Shaping a nanobody against a Geobacteraceae GGDEF domain-containing protein

The nanobody covers a helix, a strand and the adjoining loops near the C-terminal end of its target, a GGDEF domain-containing protein from Geobacteraceae. All structures and binding outcomes here are computed, not measured.

Target sequence: MYTISRSIRKLKRATHRIAEGDFDYDPQIPPGDEVGDLARDFTSMAARLKVLEQMSLDASPLTRLPGNIAIERVLSKRLASNELFAVCYVDLDNFKAYNDRYGYIKASEVIKMTAEIVYEAVGALNEEDSFVGHVGGDDFIIVVSSDNAAPVCENVISTFDREIRGHYSAEDLAKGAIEGADRYGVHRIFPIMTISIAAIICQKGLYDSAVDIAKNAADMKEFLKAKPGSNYYINRRTHQRCEH

Starting nanobody: QVQLQESGGGLVQPGGSLRLSCAASGLTSSIFAIGWFRQAPGKEREFVAMIGLGTSFTDYADSVKGRFTISRDNGKNTVYLQMDSLKPEDTAVYYCAALLAGSRVSPEPSSFSSWGQGTQVTVSS

This is the structural model for those sequences.
């Protein structure tokens, strides 16, 4: 048992420890009264601050977009809700051939441009809980309401197709392609980069996890990449079993 | 030019089954995907199912998932729609359509360029 003055001093110390980055610090205040309740709320807030710091460190150093930790948390939160949402997997077509021809610095500029295009397209929706993440390399993810999936995909594609041309030499643009080697070392002609977006409409009970959503997107991504040009496709699934 | 011919429509009782066929002829190498659409009287044409001819990709409208199955033969020139557990609301003219390599990939009717003449499916007790 301790006095309210002692408990207040413990909370003050805990606040200083959290400010220094020790988010796991235990103020050691017993439960069962108003001060104990406050200490519990403080500890919950500290745990949330720890997660936010981890998400900040998870961010891509190249694009500053949230990384895979943040992506997993956003998808898990949305999968726990009863609302429809869209997960859009954004992938650059022929990026490796570009990187091989123009080098790492130029290829990194394309990744940064793509991140900006995706981020601004999502921002233009004025949707409160929208999300953009950087999976890695040339892969991005968009999380928006189901109604906004088509508009955001169309905006990203039209903007990318216009802006990517500035990342090629005039000679390569005139040819409409670059030469390179495929993953087997065979010389090929690669067209100007395009963007493919696989969008999955999700809700609670339809998918078990972020991994499950990604697996369902894989066949669609392969289908889209087989088609010349930038494309998107929205795969709508519902869980409507045992309807009356 | 790509030509499409539907067959297999008819009258069935609720809970029954039908198998629709879509035979493609002409410049079939230009076909990227085959879709099935349906149109009930007074309504707009709606997406039913689609199959990619170069991949294993299939997609279905929510209203038919688990009841309808789209498939193709080994030659990729005939696409089938197996319709099981038919309901009165499935009553419509069913059309097949080709999505060509130059078109945007979408389940919207406007993305499909070659259409069959349609086959009537009636589900009635």
């Amino acid at each position: 048992m301790y006095t309210i003055s002692r408990s207040i001093r413990k909370l003050k110390r805990a606040t200083h420890r959290i400010a220094e980055g020790d988010f796991d610090y235990d103020p050691q205040i017993p439960p069962g009264d108003e001060v104990g309740d406050l200490a519990r709320d403080f500890t919950s807030m500290a745990a949330r601050l720890k997660v936010l710091e981890q998400m900040s460190l998870d961010a891509s150093p190249l694009t500053r977009l949230p990384g895979n930790i943040a992506i997993e948390r956003v998808l898990s939160k949305r999968l726990a809700s009863n609302e429809l949402f869209a997960v859009c997997y954004v992938d650059l077509d022929n990026f490796k051939a570009y990187n091989d021809r123009y080098g790492y610095i130029k290829a990194s500029e394309v990744i940064k441009m793509t991140a900006e295009i995706v981020y601004e397209a999502v921002g233009a929706l004025n949707e409160e809980d929208s999300f953009v993440g950087h999976v890695g390399g040339d892969d991005f993810i968009i999380v928006v309401s189901s109604d906004n999936a088509a508009p955001v995909c169309e905006n990203v594609i039209s903007t990318f197709d216009r802006e990517i041309r500035g990342h090629y030499s005039a000679e390569d643009l005139a040819k409409g392609a670059i030469e390179g080697a495929d993953r087997y070392g065979v010389h090929r002609i690669f067209p100007i980069m395009t963007i493919s977006i696989a969008a999955i409409i999700c809700q609670k009970g339809l998918y078990d996890s972020a991994v499950d959503i990604a697996k369902n997107a894989a066949d669609m991504k392969e289908f889209l990449k087989a088609k010349p040009g930038s494309n998107y496709y929205i795969n709508r699934r519902t869980h409507q079993r045992c309807e009356h | 030019q790509v030509q499409l011919q539907e067959s297999g429509g008819g009258l069935v009782q609720p809970g029954g089954s039908l198998r629709l066929s879509c035979a493609a002829s002409g410049l079939t190498s230009s076909i990227f995907a085959i879709g099935w659409f349906r149109q009930a009287p007074g309504k707009e044409r709606e997406f039913v199912a689609m199959i990619g001819l170069g991949t294993s990709f299939t997609d279905y409208a929510d209203s038919v998932k688990g009841r309808f199955t789209i498939s193709r033969d080994n030659g990729k020139n005939t696409v089938y729609l197996q319709m099981d557990s038919l309901k009165p609301e499935d009553t419509a003219v069913y059309y097949c359509a080709a999505l060509l390599a130059g078109s945007r990939v979408s389940p919207e009717p406007s993305s499909f360029s070659s259409w069959g003449q349609g086959t009537q499916v009636t589900v009635s007790s």

Numbering runs sequentially along each chain, without an antibody scheme. Initially, the binder's three loops, CDR1 to CDR3, gather around target Phe223, Lys227 and Tyr233. Each variant carries substitutions in the binder and is compared with the parent, the best design so far.

Q: What does changing serine 56 to arginine in CDR2 do?

A: Predicted affinity rises, and this variant becomes the parent. Both residues only graze target Asp219, though arginine's positive charge plausibly attracts that acid.

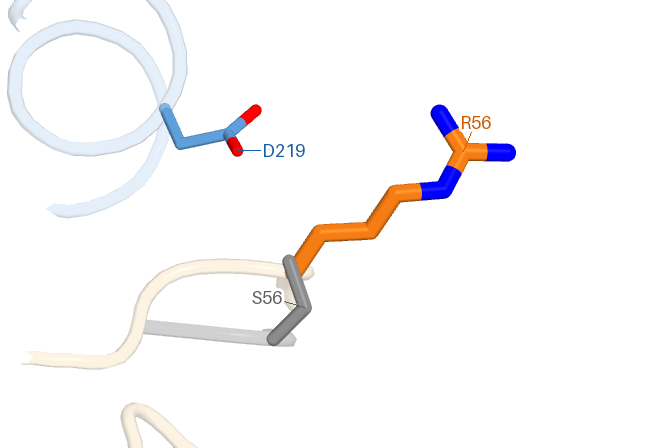
Serine 56 to arginine beside target Asp219, with the old side chain gray, the new one orange and target residues blue. These views use one predicted model apiece and draw its polar contacts as dashes; the description keeps to bonds found in a majority of the models.

Q: What about arginine 56 to valine?

A: The calculation strongly disfavors it, so Arg56 stays. No reliable pose emerges. Valine loses the charge near target Asp219, but uncharged serine was tolerated, so its branched, greasy shape may be the problem.

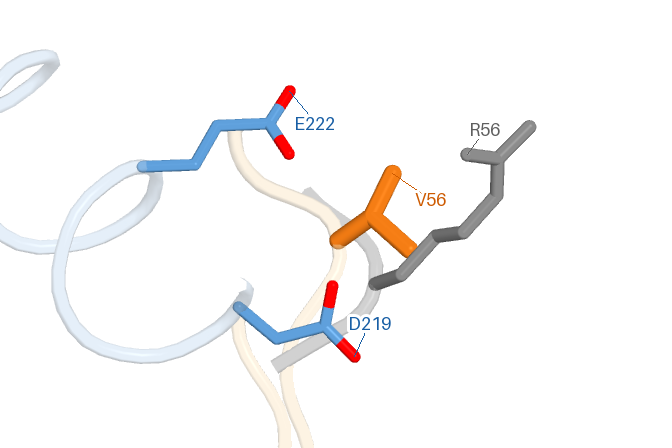
Arginine 56 to valine, overlaid on the parent's pose, with target Asp219 and Glu222.

Q: How does glycine 52 to methionine in CDR2 fare?

A: It is far less likely to bind, by the model, and is dropped. Gly52 lies just within reach of target Phe223. The variant cannot be placed confidently, perhaps because a long side chain has no room there.

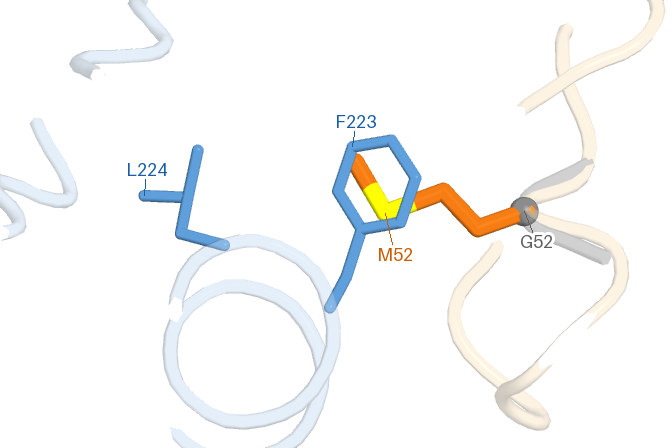
Glycine 52 to methionine, overlaid on the parent's pose, with target Phe223 and Leu224.

Q: What follows from arginine 56 to serine together with glycine 102 to serine in CDR3?

A: Predicted affinity is about level, and the parent stays. Before and after, position 56 brushes target Asp219 and position 102 brushes target Lys227. The effects could be small or could cancel.

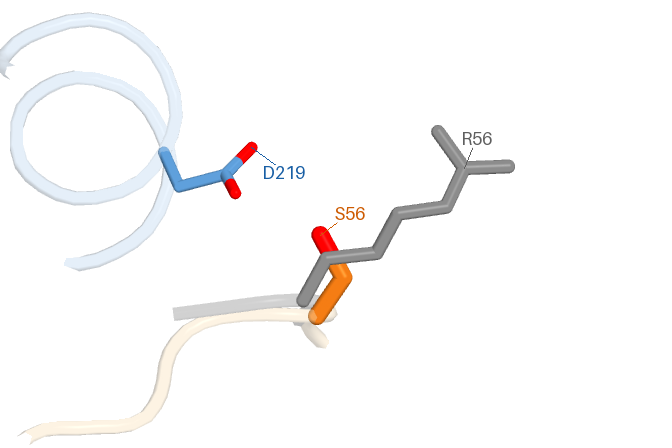
Arginine 56 to serine beside target Asp219.

Q: And glycine 54 to lysine in CDR2, with serine 103 to asparagine in CDR3?

A: The pair outperforms the parent in silico and is carried forward. Position 54 has no lasting target contact either way, and position 103 keeps its backbone hydrogen bond to target Lys227. Elsewhere, binder Thr55 gains contact with target Glu222, while binder Met50 loses target Phe223. Neither substitution can be credited alone.

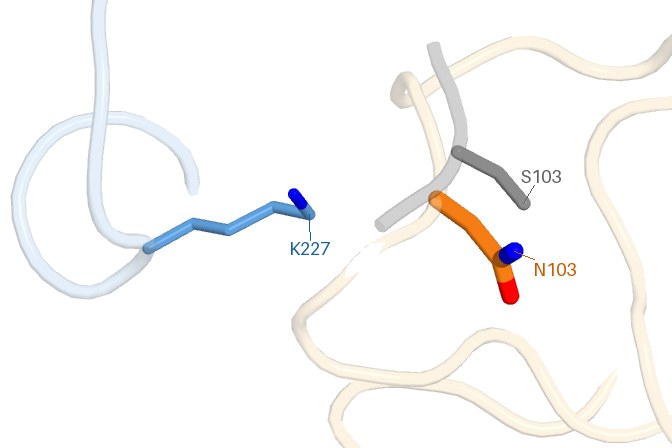
Serine 103 to asparagine beside target Lys227.

Q: What comes of threonine 55 to serine in CDR2 plus leucine 100 to glutamate in CDR3?

A: The calculation finds little difference, and neither is kept. Ser55 rests against target Glu222 and Phe223 as threonine did, and Glu100, like leucine, only skims target Lys227, forming no salt bridge.

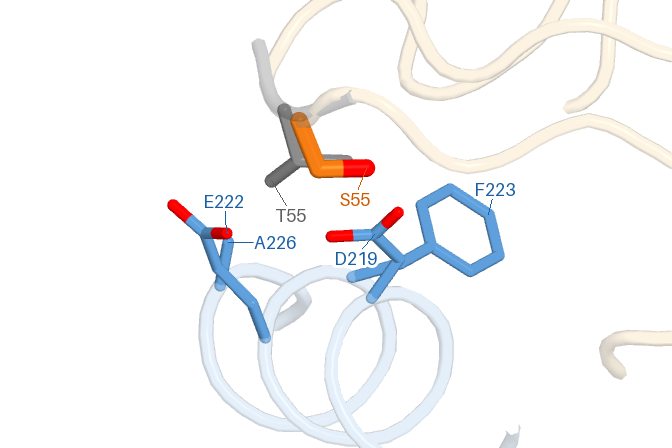
Threonine 55 to serine with target Asp219, Glu222, Phe223 and Ala226.

Q: How does the model treat phenylalanine 32 to tryptophan in CDR1?

A: Predicted affinity falls, so Phe32 remains. The larger ring keeps the contacts with target Phe223, Lys227 and Pro228 and adds Ala226. The contacts do not explain the decline.

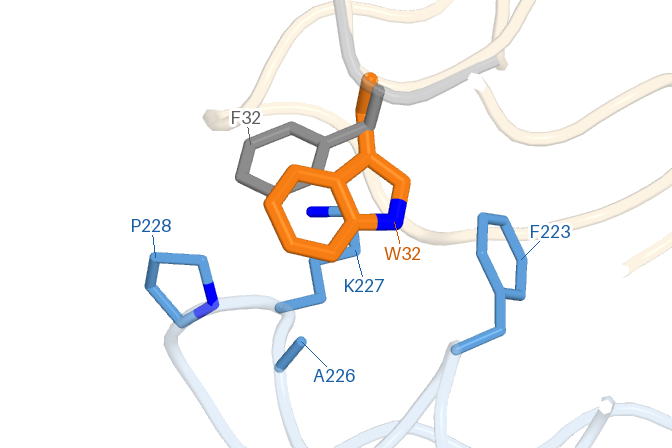
Phenylalanine 32 to tryptophan with target Phe223, Ala226, Lys227 and Pro228.

Q: What happens with leucine 99 to arginine in CDR3?

A: This is computed to be highly unfavorable and is discarded. Leu99 lies against target Lys227, where arginine would probably bring two positive charges together, although there is no dependable pose to confirm that.

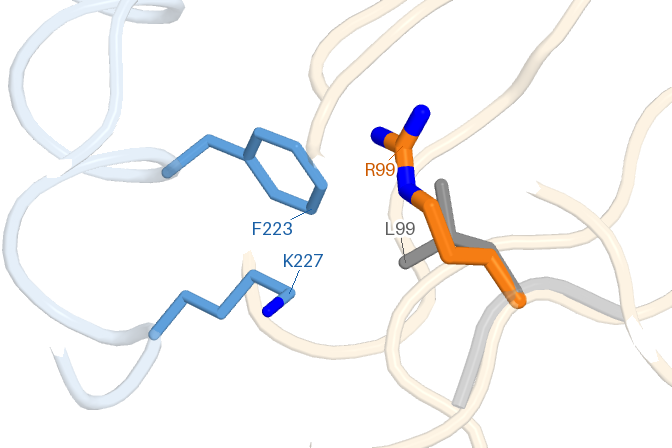
Leucine 99 to arginine, overlaid on the parent's pose, with target Phe223 and Lys227.

Q: What of glycine 52 to leucine combined with arginine 56 to serine?

A: Predicted affinity falls steeply, and the parent stands. The light contacts with target Phe223 and Asp219 give way to an uncertain pose. Ser56 was tolerated before, so crowding by leucine, as suspected for methionine, seems the likelier cause.

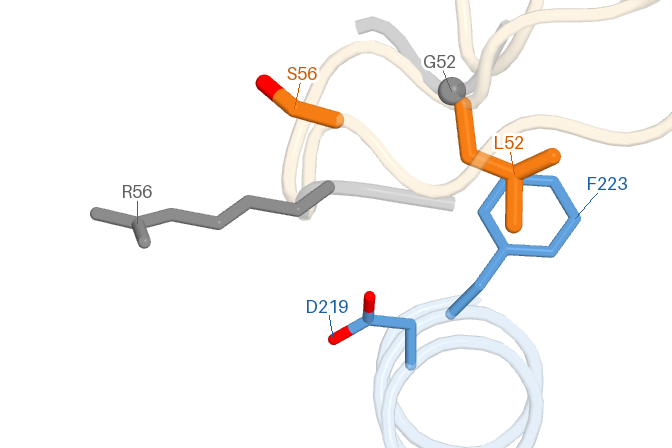
Glycine 52 to leucine and arginine 56 to serine, overlaid on the parent's pose, with target Asp219 and Phe223.

Q: What of glycine 52 to alanine?

A: The calculation favors it, and it joins the parent. Ala52 sits against target Phe223, which glycine hardly reached. The gap apparently holds a methyl group, but not a methionine or leucine side chain.

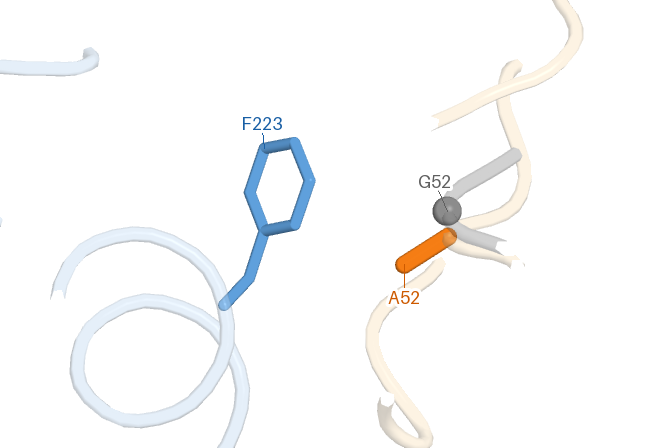
Glycine 52 to alanine beside target Phe223.

Q: How do aspartate 59 to arginine in CDR2 and arginine 104 to glutamate in CDR3 fare together?

A: They underperform severely in silico and are left behind. In the parent, Asp59 presses on target Tyr233 and hydrogen-bonds to it, while Arg104 lightly touches target Glu154 and Tyr232. The variant has no trustworthy pose, and either charge reversal could be responsible.

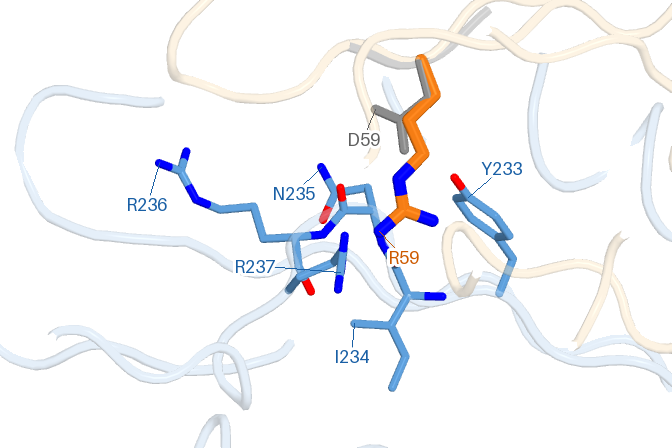
Aspartate 59 to arginine, overlaid on the parent's pose, with target Tyr233 through Arg237.

Q: What results from glycine 102 to serine with valine 105 to threonine, both in CDR3?

A: The variant is more likely to bind, by the model, and becomes the parent. Position 102 makes no steady target contact before or after. Thr105 keeps valine's packing against target Phe223, Leu224 and Tyr233, loses that against Lys227, and hydrogen-bonds to Asn231. Binder Phe32 also gains target Ala226. A valine-like shape bearing a hydroxyl may suit this partly polar spot, but no variant isolates it.

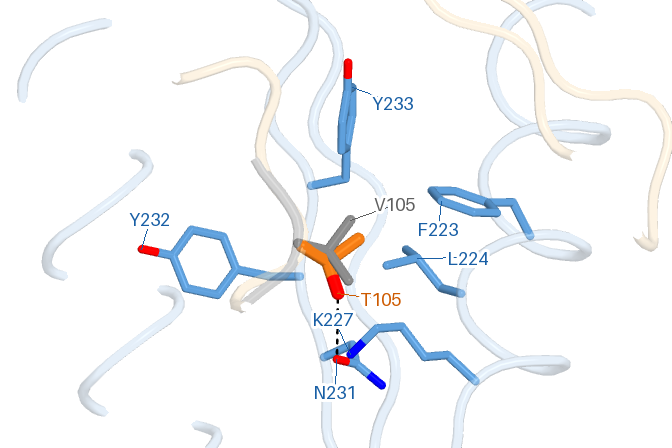
Valine 105 to threonine with target Phe223, Leu224, Lys227 and Asn231 through Tyr233.

Q: What does alanine 101 to valine in CDR3 do?

A: It is disfavored by the calculation, so Ala101 stays. The backbone hydrogen bond to target Lys227 survives, but binder Phe32 trades target Pro228 for Phe223, binder Leu99 leaves Lys227, and binder Arg104 loses a salt bridge with target Glu154. The added bulk may shift the loop.

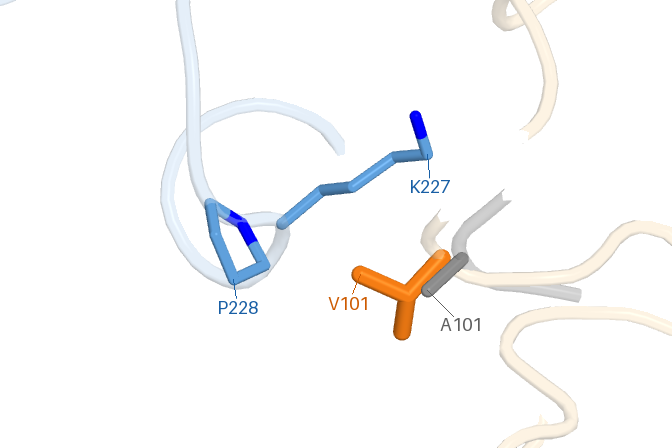
Alanine 101 to valine with target Lys227 and Pro228.

Q: And glutamate 108 to glutamine in CDR3?

A: Predicted affinity hardly moves, and the parent is retained. Glutamine gives up the salt bridge with target Arg236, suggesting that this pairing contributes little.

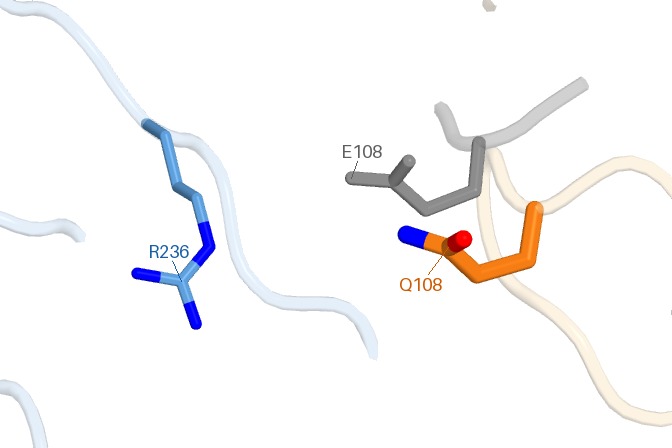
Glutamate 108 to glutamine beside target Arg236.

Q: What about alanine 33 to serine in CDR1 with proline 107 to glutamate in CDR3?

A: The pair is computed to be very unfavorable and is not kept. Ser33 loses most of alanine's contact with target Phe223, while Glu107 still lies against target Tyr233 and adds a hydrogen bond. Binder Thr105 switches its hydrogen bond from target Asn231 to the Tyr232 backbone and gains target Lys227, which binder Leu99 loses. Binder Phe32 moves from target Pro228 to Phe223. Added polarity or the loss of proline's rigidity could be to blame.

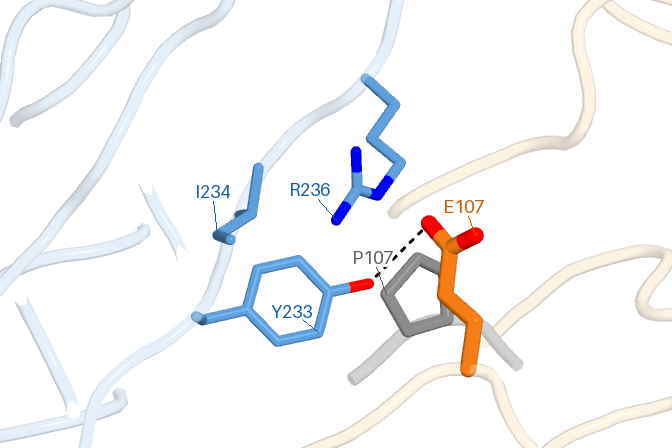
Proline 107 to glutamate with target Tyr233, Ile234 and Arg236.

The best design carries Ala52, Lys54, Arg56, Ser102, Asn103 and Thr105. It far outperforms the starting nanobody in silico, and its interface is predicted with confidence.

Final nanobody: QVQLQESGGGLVQPGGSLRLSCAASGLTSSIFAIGWFRQAPGKEREFVAMIALKTRFTDYADSVKGRFTISRDNGKNTVYLQMDSLKPEDTAVYYCAALLASNRTSPEPSSFSSWGQGTQVTVSS

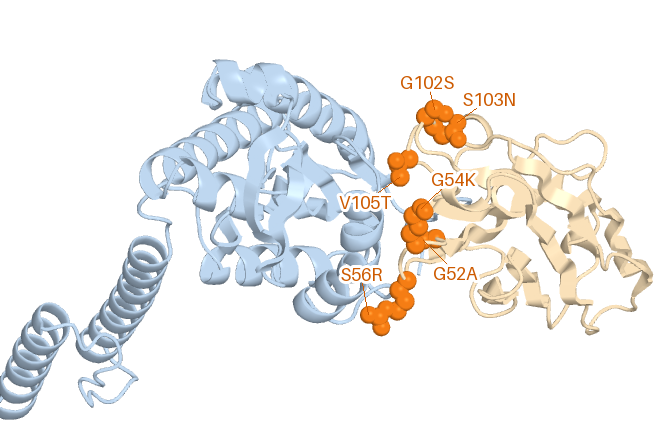
The final complex, with the target pale blue, the binder pale orange and side chains that differ from the start as orange spheres.

The predictions favor a binder that fits closely around target Phe223 and Tyr233. Binder Ala33, Ala52 and Thr55 meet the first ring, Pro107 and the hydrogen-bonding Asp59 meet the second, and Met50, Phe57 and Thr105 touch both. Position 52 does best with a methyl group, and position 105 appears suited to a compact side chain that can hydrogen-bond to target Asn231. Around target Lys227, the favored design places nonpolar Phe32 and Leu99, with backbone hydrogen bonds from positions 101 and 103. Binder Arg56 and Arg104 end up in salt bridges with target Asp219 and Glu154, whereas the charge at binder position 108 seems dispensable.

In the binder, the predictions argue against large side chains at 52, valine at 56 or 101, tryptophan at 32 and arginine at 99. They also disfavor reversing the charges at 59 and 104 together, and pairing serine at 33 with glutamate at 107.